# Tuning a nanobody against a Fodinibius protein

The target is a TIGR03067 domain-containing protein from Fodinibius.

Target sequence: MKYLILLLVCVAVSCQSNDQRLEEGRWIGSLSPMSHPDMENPVAYAVSYNENDELEIILIGPSGDPIQTRKPELKADTLTFSFKEPEEQVFLNCKLVREQSAFSGKCTDMEGKWAQFTMNPPQ

Starting nanobody, numbered sequentially rather than by an antibody scheme: EVQLQASGGGLVQAGGSLRLSCAASGRTRKPSVMAWFRQAPGKEREFVTAIHLILETTSYTDSVKGRFTISRDNAKNTVYLEMNSLKPEDTAVYYCATRRSIALDGIRDPGGYSYWGQGTQVTVSS

Predicted complex (target, then binder):
């Protein structure tokens, strides 16, 4: 009896995979280009789940123009997405890793140039 | 589910003004975009304006730019449509709509919205 109850509890806990969901709202952070690592430029992220429970992220860089990210995905503690930088028209792939409640990591273009991005949860 | 209450319609002379309101209520998640559409007799429902509540941006169809203004009251989950310099061509049933998606595309498409109000009649006489 006890082991059957514990088994059902474990199954119910694993069915709550949405506990890894990003908090919806405005996330804030910074970006630091590899060429100027002492520069911290502000960046914001609009994070939501659509009607089909699919993750959506809009990036708002220093210019203030919103950029729709492509294929945002959270697997365990790793958040991946890509976007096209509008001024240089370059495509960046981003991999941010969760540490506690925040994420940080690199966004890298096809030539290997990168910037460090941080992403802090809404308050 | 979000419930939408649209109000403020009526009869007005050409050149006049009206203010529509759309209040969102319910236990569901807050909408990310709220919009106004209108439908004149014998025509398809068309986009008028939208406000992106997360990005704090607005969009207008060309025929209403400079005459209509969308705004919001975050405390009341309400958006307003100020309609000035009204023309007989503005005569329609005005519908408010909402969606959860924050995506930048589809904002002008009626099919991009999940919840709709019942509409309020605006009639502009010559």
């Amino acid at each position: 009896m006890k082991y059957l109850i514990l088994l059902l509890v474990c199954v119910a806990v694993s069915c709550q995979s949405n506990d890894q969901r990003l908090e919806e709202g405005r996330w804030i952070g910074s970006l630091s280009p590899m060429s100027h690592p002492d520069m911290e430029n502000p960046v914001a992220y609009a994070v939501s789940y659509n009607e089909n429970d699919e993750l959506e992220i809009i990036l708002i860089g220093p210019s203030g123009d919103p950029i729709q990210t492509r294929k945002p995905e959270l697997k365990a503690d790793t958040l991946t997405f890509s976007f096209k930088e509008p001024e240089e028209q370059v495509f960046l792939n981003c991999k941010l890793v969760r540490e506690q409640s925040a994420f940080s990591g690199k966004c890298t273009d096809m030539e290997g140039k990168w910037a460090q991005f941080t992403m802090n949860p809404p308050q | 589910e979000v419930q939408l209450q649209a109000s403020g319609g009526g009869l007005v002379q050409a050149g006049g003004s009206l203010r529509l309101s759309c209040a969102a209520s319910g236990r569901t998640r807050k909408p990310s975009v709220m919009a106004w559409f209108r439908q004149a007799p014998g025509k398809e429902r068309e986009f008028v304006t939208a406000i992106h509540l997360i990005l704090e941006t607005t969009s207008y169809t060309d025929s209403v730019k400079g005459r209509f203004t969308i705004s919001r009251d975050n405390a009341k989950n309400t958006v307003y449509l100020e309609m000035n310099s009204l023309k007989p061509e503005d005569t329609a049933v005005y519908y408010c709509a909402t969606r959860r998606s924050i995506a930048l595309d589809g904002i002008r498409d009626p099919g991009g919205y999940s919840y709709w109000g019942q509409g309020t009649q605006v009639t502009v006489s010559s």

All structures and binding outcomes here are computed predictions, and none has been measured.

## 1. S32N and L104P

Binder S32, in CDR1, grazes target S48. Binder L104, in CDR3, rests against target I58, P66 and Q68, with a backbone hydrogen bond to Q68.

The modelled interface improves, and this mutant becomes the reference. N32 hydrogen-bonds to S48, while P104 keeps only the packing against Q68. The longer reach of asparagine may outweigh what proline gives up, though the two effects cannot be separated.

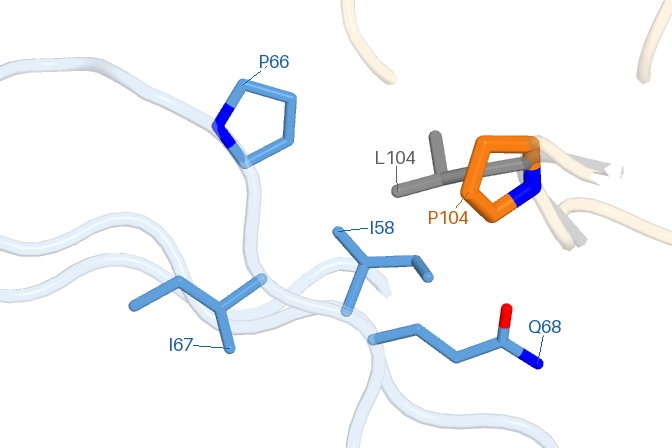
L104P beside target I58, P66 and Q68, with the old side chain gray, the new one orange and target residues blue. In every panel, a dashed line is a polar contact in that particular model; some don't hold up in repeat predictions, and the text doesn't count them.

## 2. N32Q and I102F

Binder N32 bonds to target S48. I102, in CDR3, lies across target strand residues A46, V47, S48, E56 and I58, its backbone hydrogen-bonded to E56.

The mutant comes out far behind in the prediction, with no reliable placement on the target. A rigid phenyl ring may not fit where isoleucine does, and glutamine may overshoot S48.

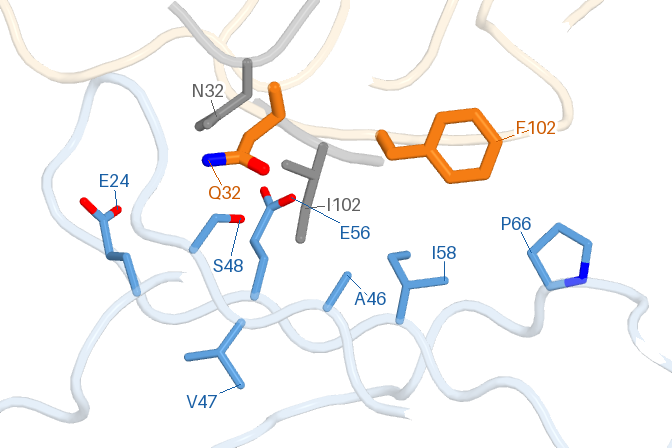
I102F and N32Q near target A46, S48, E56 and I58.

## 3. R29Y, L55D, S101R and P104T

Binder R29, in CDR1, forms salt bridges with target E24 and D53, and L55, in CDR2, covers target A46, I58 and I60. In CDR3, S101 hydrogen-bonds to target E56 and, through its backbone, E51, while P104 leans on target Q68.

The modelled interface deteriorates sharply, leaving no trustworthy pose. Removing a paired charge and placing aspartate on a hydrophobic patch are both plausible costs.

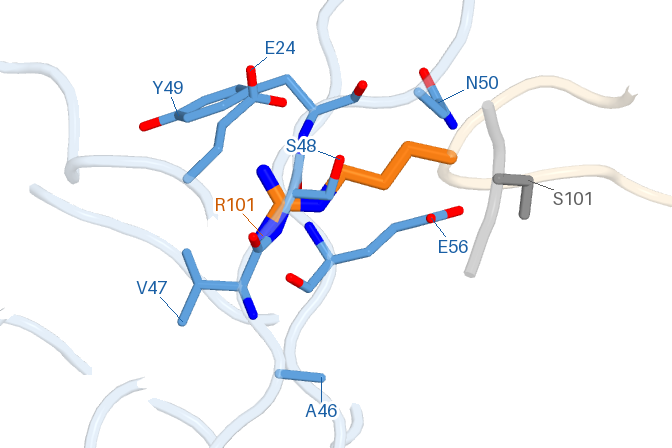
S101R laid onto the reference pose, near target S48, N50 and E56.

## 4. N32T and R99K

Binder N32 supplies the bond to target S48, whereas R99, in CDR3, only brushes target E51.

This pair falls far behind in the prediction and finds no dependable docking position. Threonine may be too short for the bond, or arginine may help shape CDR3.

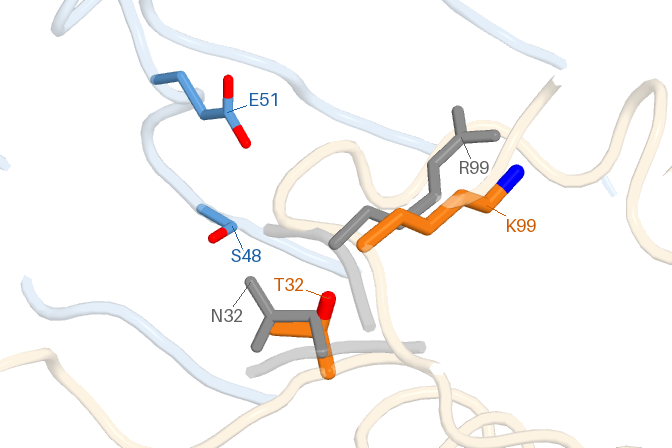
N32T and R99K with target S48 and E51.

## 5. R99K and R100G

Beside the lightly engaged R99, binder R100 forms a salt bridge with target E24 and hydrogen-bonds to the backbone of target Y49. It also lies against target N50 and E51, bonding to the latter through its own backbone.

A large deterioration of the modelled interface follows. K99 makes no lasting contact and G100 merely skims Y49, N50 and E51, although binder R29 picks up target Y49 and binder P104 reaches target I58. Losing the R100 network is the likeliest cause, but R99K also appears in the previous setback.

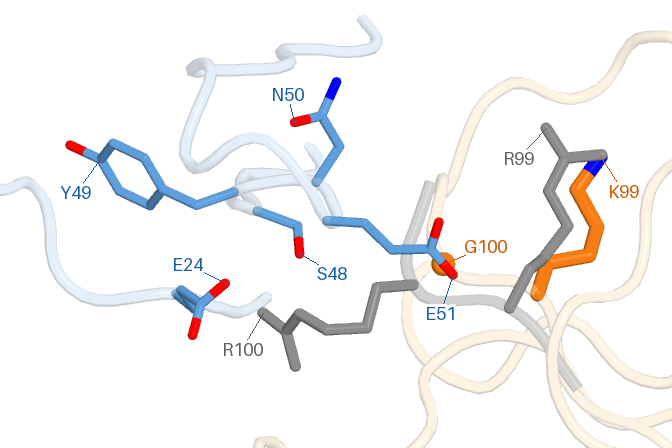
R100G and R99K near target E24, Y49, N50 and E51.

## 6. R99D and I102T

Binder R99 sits at the edge of target E51, and binder I102 covers the strand surface around target A46 and I58.

The prediction puts this mutant far behind, without a credible pose. Aspartate may repel E51, while threonine offers the strands less hydrophobic surface.

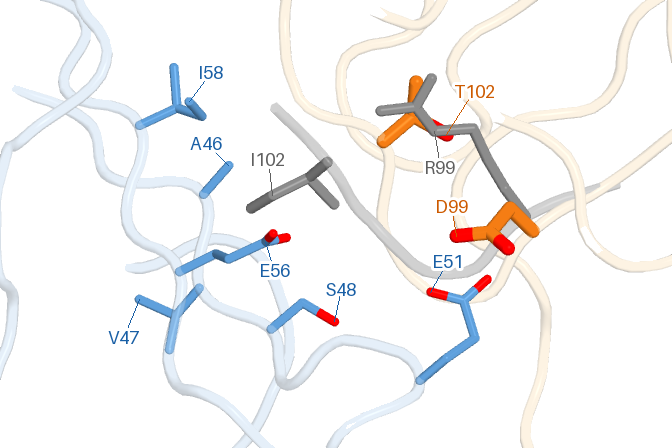
I102T and R99D laid onto the reference pose, near target A46, E51, E56 and I58.

## 7. R99Y and S101R

Binder R99 has little hold on target E51, while binder S101 hydrogen-bonds to both E51 and E56.

The modelled interface deteriorates greatly, and its geometry becomes uncertain. Arginine might seem to suit these glutamates, but the space may admit only a small residue. The tyrosine could also be responsible.

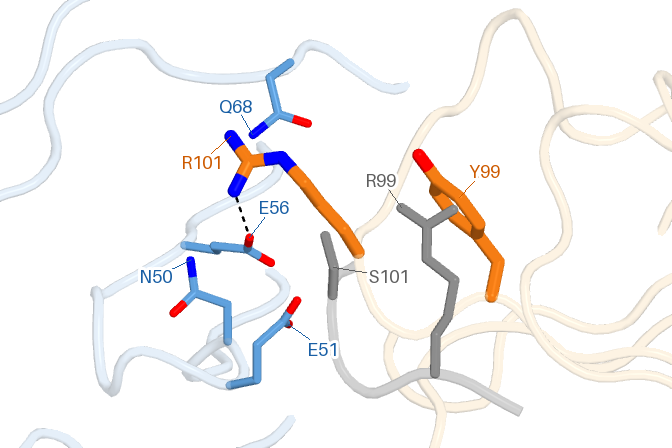
S101R and R99Y beside target N50, E51 and E56.

## 8. L55V

Binder L55 sits on the hydrophobic patch of target A46, I58 and I60.

The mutant comes out about level in the prediction, so the reference stays. V55 meets target P66 instead, and binder I102 loses touch with target V47. This position apparently tolerates a smaller hydrophobic side chain.

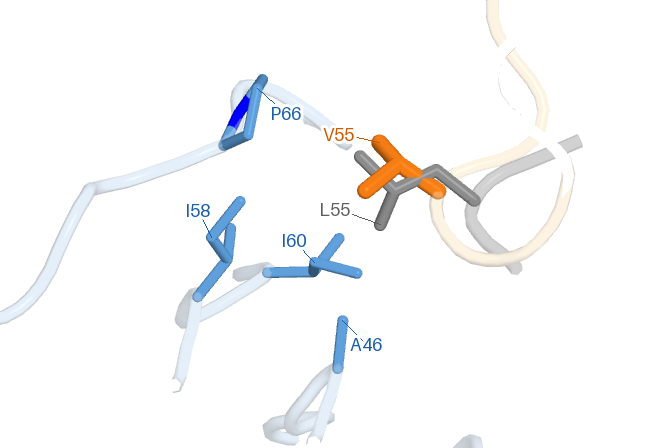
L55V among target A46, I58, I60 and P66.

## 9. N32V, I54V, I102L and A103N

Binder N32 bonds to target S48, and I54, in CDR2, contacts target G25 and A46. Binder I102 spans the strands, while its neighbour A103 lightly touches target E56, I58 and Q68.

Together these land far behind in the prediction, with no convincing pose. Valine cannot make the N32 side-chain bond, and reshaping both isoleucines may loosen the packing, but no single cause is isolated.

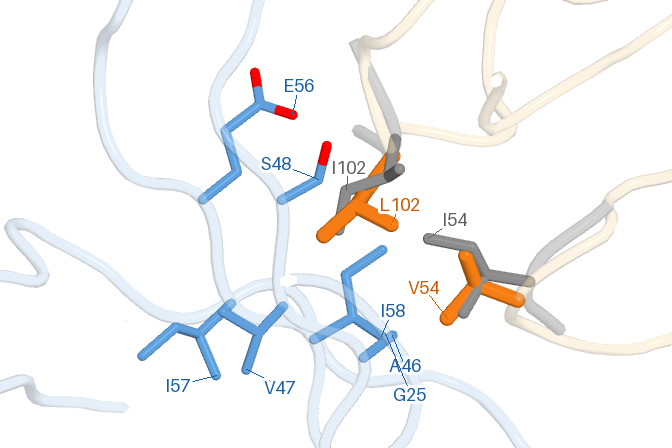
I102L and I54V near target G25, A46, E56 and I58.

## 10. N32E and L55M

Binder N32 pairs with target S48, and binder L55 nestles against target A46, I58 and I60.

Here the modelled interface deteriorates severely, and no reliable arrangement emerges. Glutamate near target E24 may be repelled, though methionine's share is unknown.

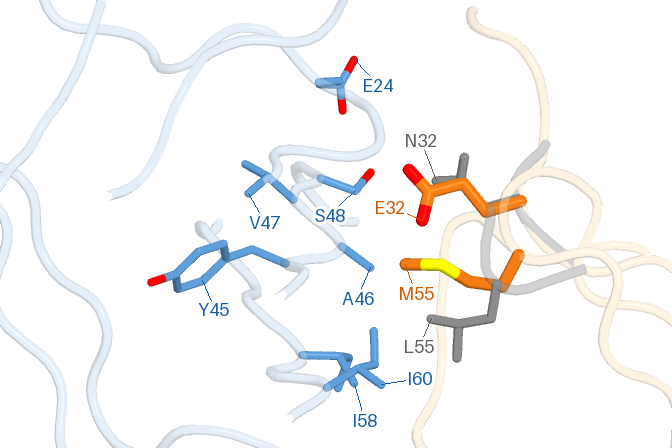
L55M and N32E laid onto the reference pose, near target E24, S48, I58 and I60.

## 11. S114T

Binder S114, late in CDR3, touches and hydrogen-bonds to target E51.

The modelled interface holds steady, and the substitution is not kept. T114 preserves both interactions, probably because it retains a hydroxyl, and binder P104 gains contact with target I58.

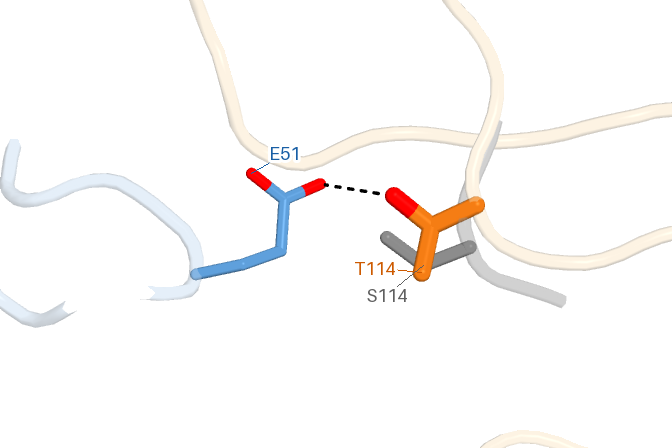
S114T beside target E51.

## 12. H52N, L55V, D109E and S114T

Binder H52 in CDR2 and D109 in CDR3 have no persistent target contact. Binder L55 covers target A46, I58 and I60, and binder S114 bonds to target E51.

The combination comes out ahead in the prediction and becomes the reference. V55 contacts target R26, A46 and I60, N52 grazes A46 and I58, T114 keeps the E51 bond, and E109 stays unengaged. Binder N32 loses its bond to target S48, and binder I102 its contact with target V47. Since L55V and S114T are each neutral alone, the gain may come from H52N, D109E or a joint effect. The contacts do not settle it.

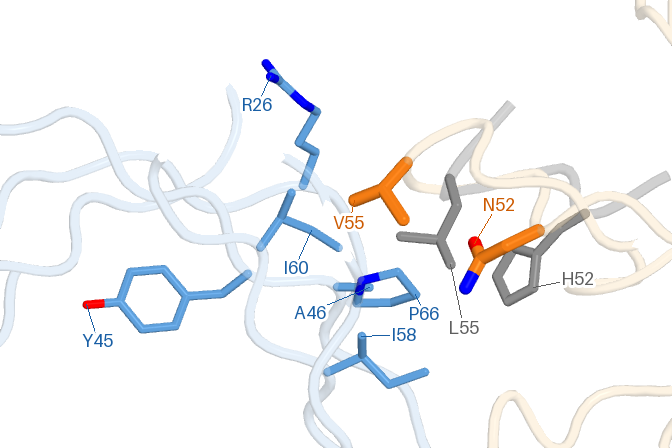
L55V and H52N near target R26, A46, I58 and I60.

## 13. P104S

Binder P104 rests against target Q68 without a hydrogen bond.

The modelled interface improves, making this the reference. S104 bonds to Q68 through both backbone and side chain, although binder I102 slips off target S48. Proline lacks a backbone NH, so restoring that donor plausibly helps.

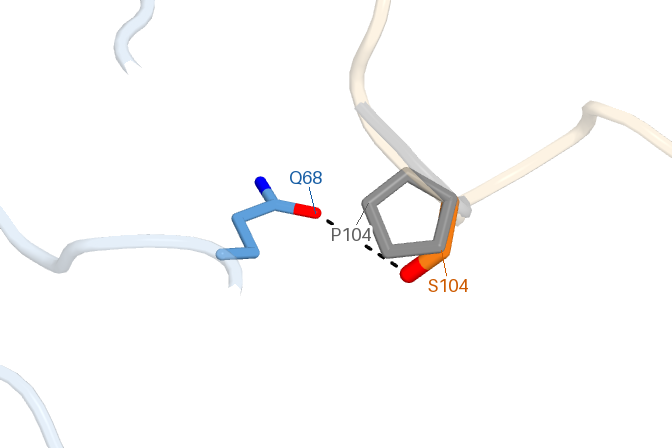
P104S beside target Q68.

## 14. A103R and E109G

Binder A103 skims target E56 and Q68, while binder E109 has no stable partner on the target.

The prediction is roughly a tie, and the reference stands. R103 lies against E56 and Q68, and G109 remains unengaged. The added packing may be offset as binder S104 loses its side-chain bond to Q68 and binder T57 leaves target P66.

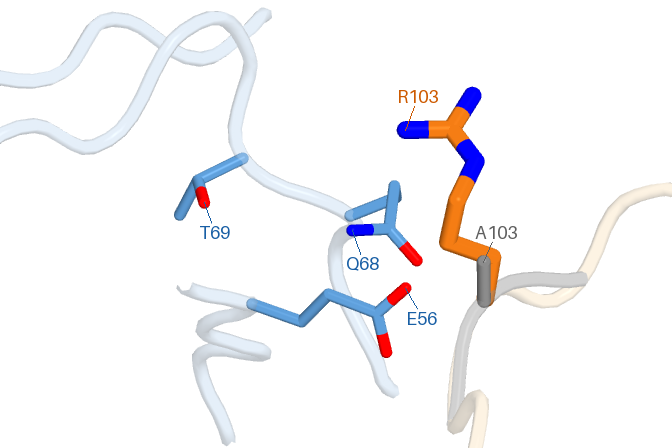
A103R near target E56, Q68 and T69.

## 15. N32Y and S101G

Binder N32 now only brushes target E24, S48 and Y49. Binder S101 still bonds to target E51 and E56.

This mutant comes out behind in the prediction. Y32 bonds to E24 and contacts S48, binder I102 regains S48, and binder A103 engages E56. However, G101 keeps only the backbone bond to E51, and binder S104 loses its side-chain bond to target Q68. Those serine bonds, or the loop's stiffness without glycine, may matter more than the additions.

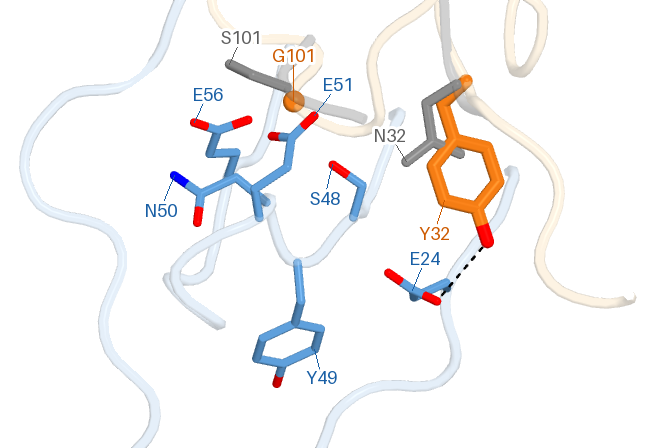
S101G and N32Y near target E24, S48, E51 and E56.

## 16. N52L and S101A

Binder N52 lies just within reach of target A46 and I58, and the hydroxyl of binder S101 bonds to target E56.

The modelled interface deteriorates steeply, with no dependable pose. Alanine cannot make that bond, and leucine may crowd the strands.

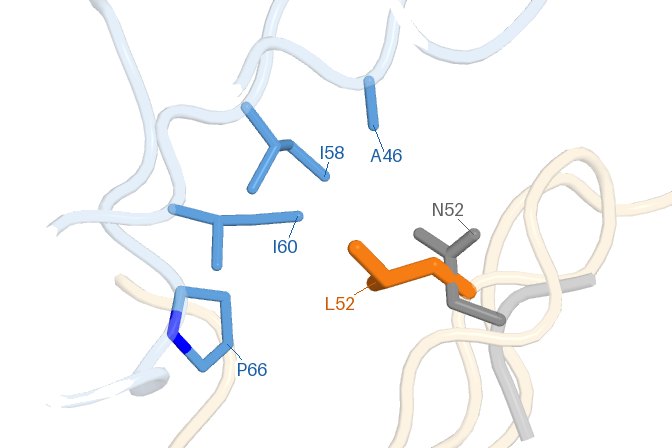
N52L near target A46, I58, I60 and P66.

## 17. S104L and I107L

Binder S104 hydrogen-bonds to target Q68, while I107, also in CDR3, makes no consistent target contact.

The pair comes out ahead in the prediction and is kept. L104 retains the backbone bond to Q68 and lies against target I58, P66 and Q68, while L107 stays off the interface. Broader hydrophobic packing probably outweighs the lost hydroxyl, though I107L could contribute indirectly.

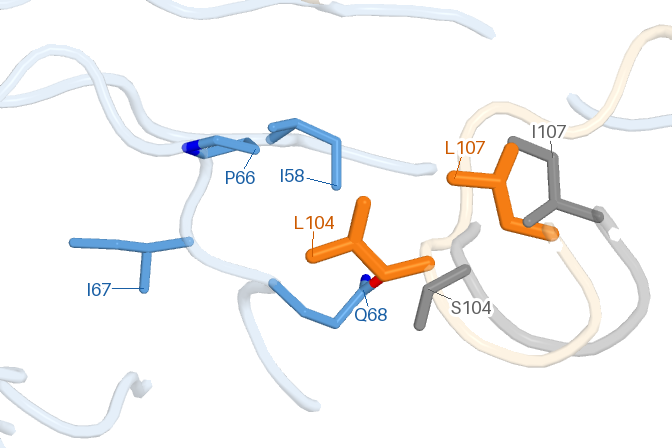
S104L and I107L with target I58, P66 and Q68.

## What this target wants

Mutant 17 is the best design overall, far ahead of the start in the prediction and with a confidently modelled interface. It carries S32N, H52N, L55V, I107L, D109E and S114T, with position 104 back to leucine.

Final sequence: EVQLQASGGGLVQAGGSLRLSCAASGRTRKPNVMAWFRQAPGKEREFVTAINLIVETTSYTDSVKGRFTISRDNAKNTVYLEMNSLKPEDTAVYYCATRRSIALDGLREPGGYTYWGQGTQVTVSS

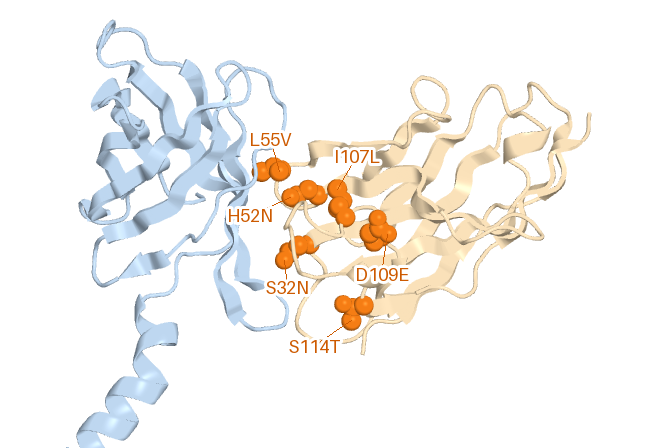
The final complex, with the target pale blue, the binder pale orange and side chains that differ from the start as orange spheres.

The predictions favor an interface carried by CDR3. Binder R100 offers a long, positive side chain to target E24 and Y49, and binder S101 a small hydroxyl to target E56. Binder I102 supplies branched hydrophobic packing against target A46 and I58. Position 104 does best with a backbone free to bond to target Q68, apparently helped by leucine's reach to target I58 and P66.

In support, binder I54 and V55 provide compact hydrophobic side chains around target R26 and A46, with V55 and binder T57 covering target I60. Either serine or threonine at binder position 114 suits target E51.

The predictions argue against removing R100, replacing S101 or I102, disturbing R99, or placing acidic residues at binder positions 32 and 55. Each of these warnings comes from mutants with several substitutions, so the blame on any one position remains an inference.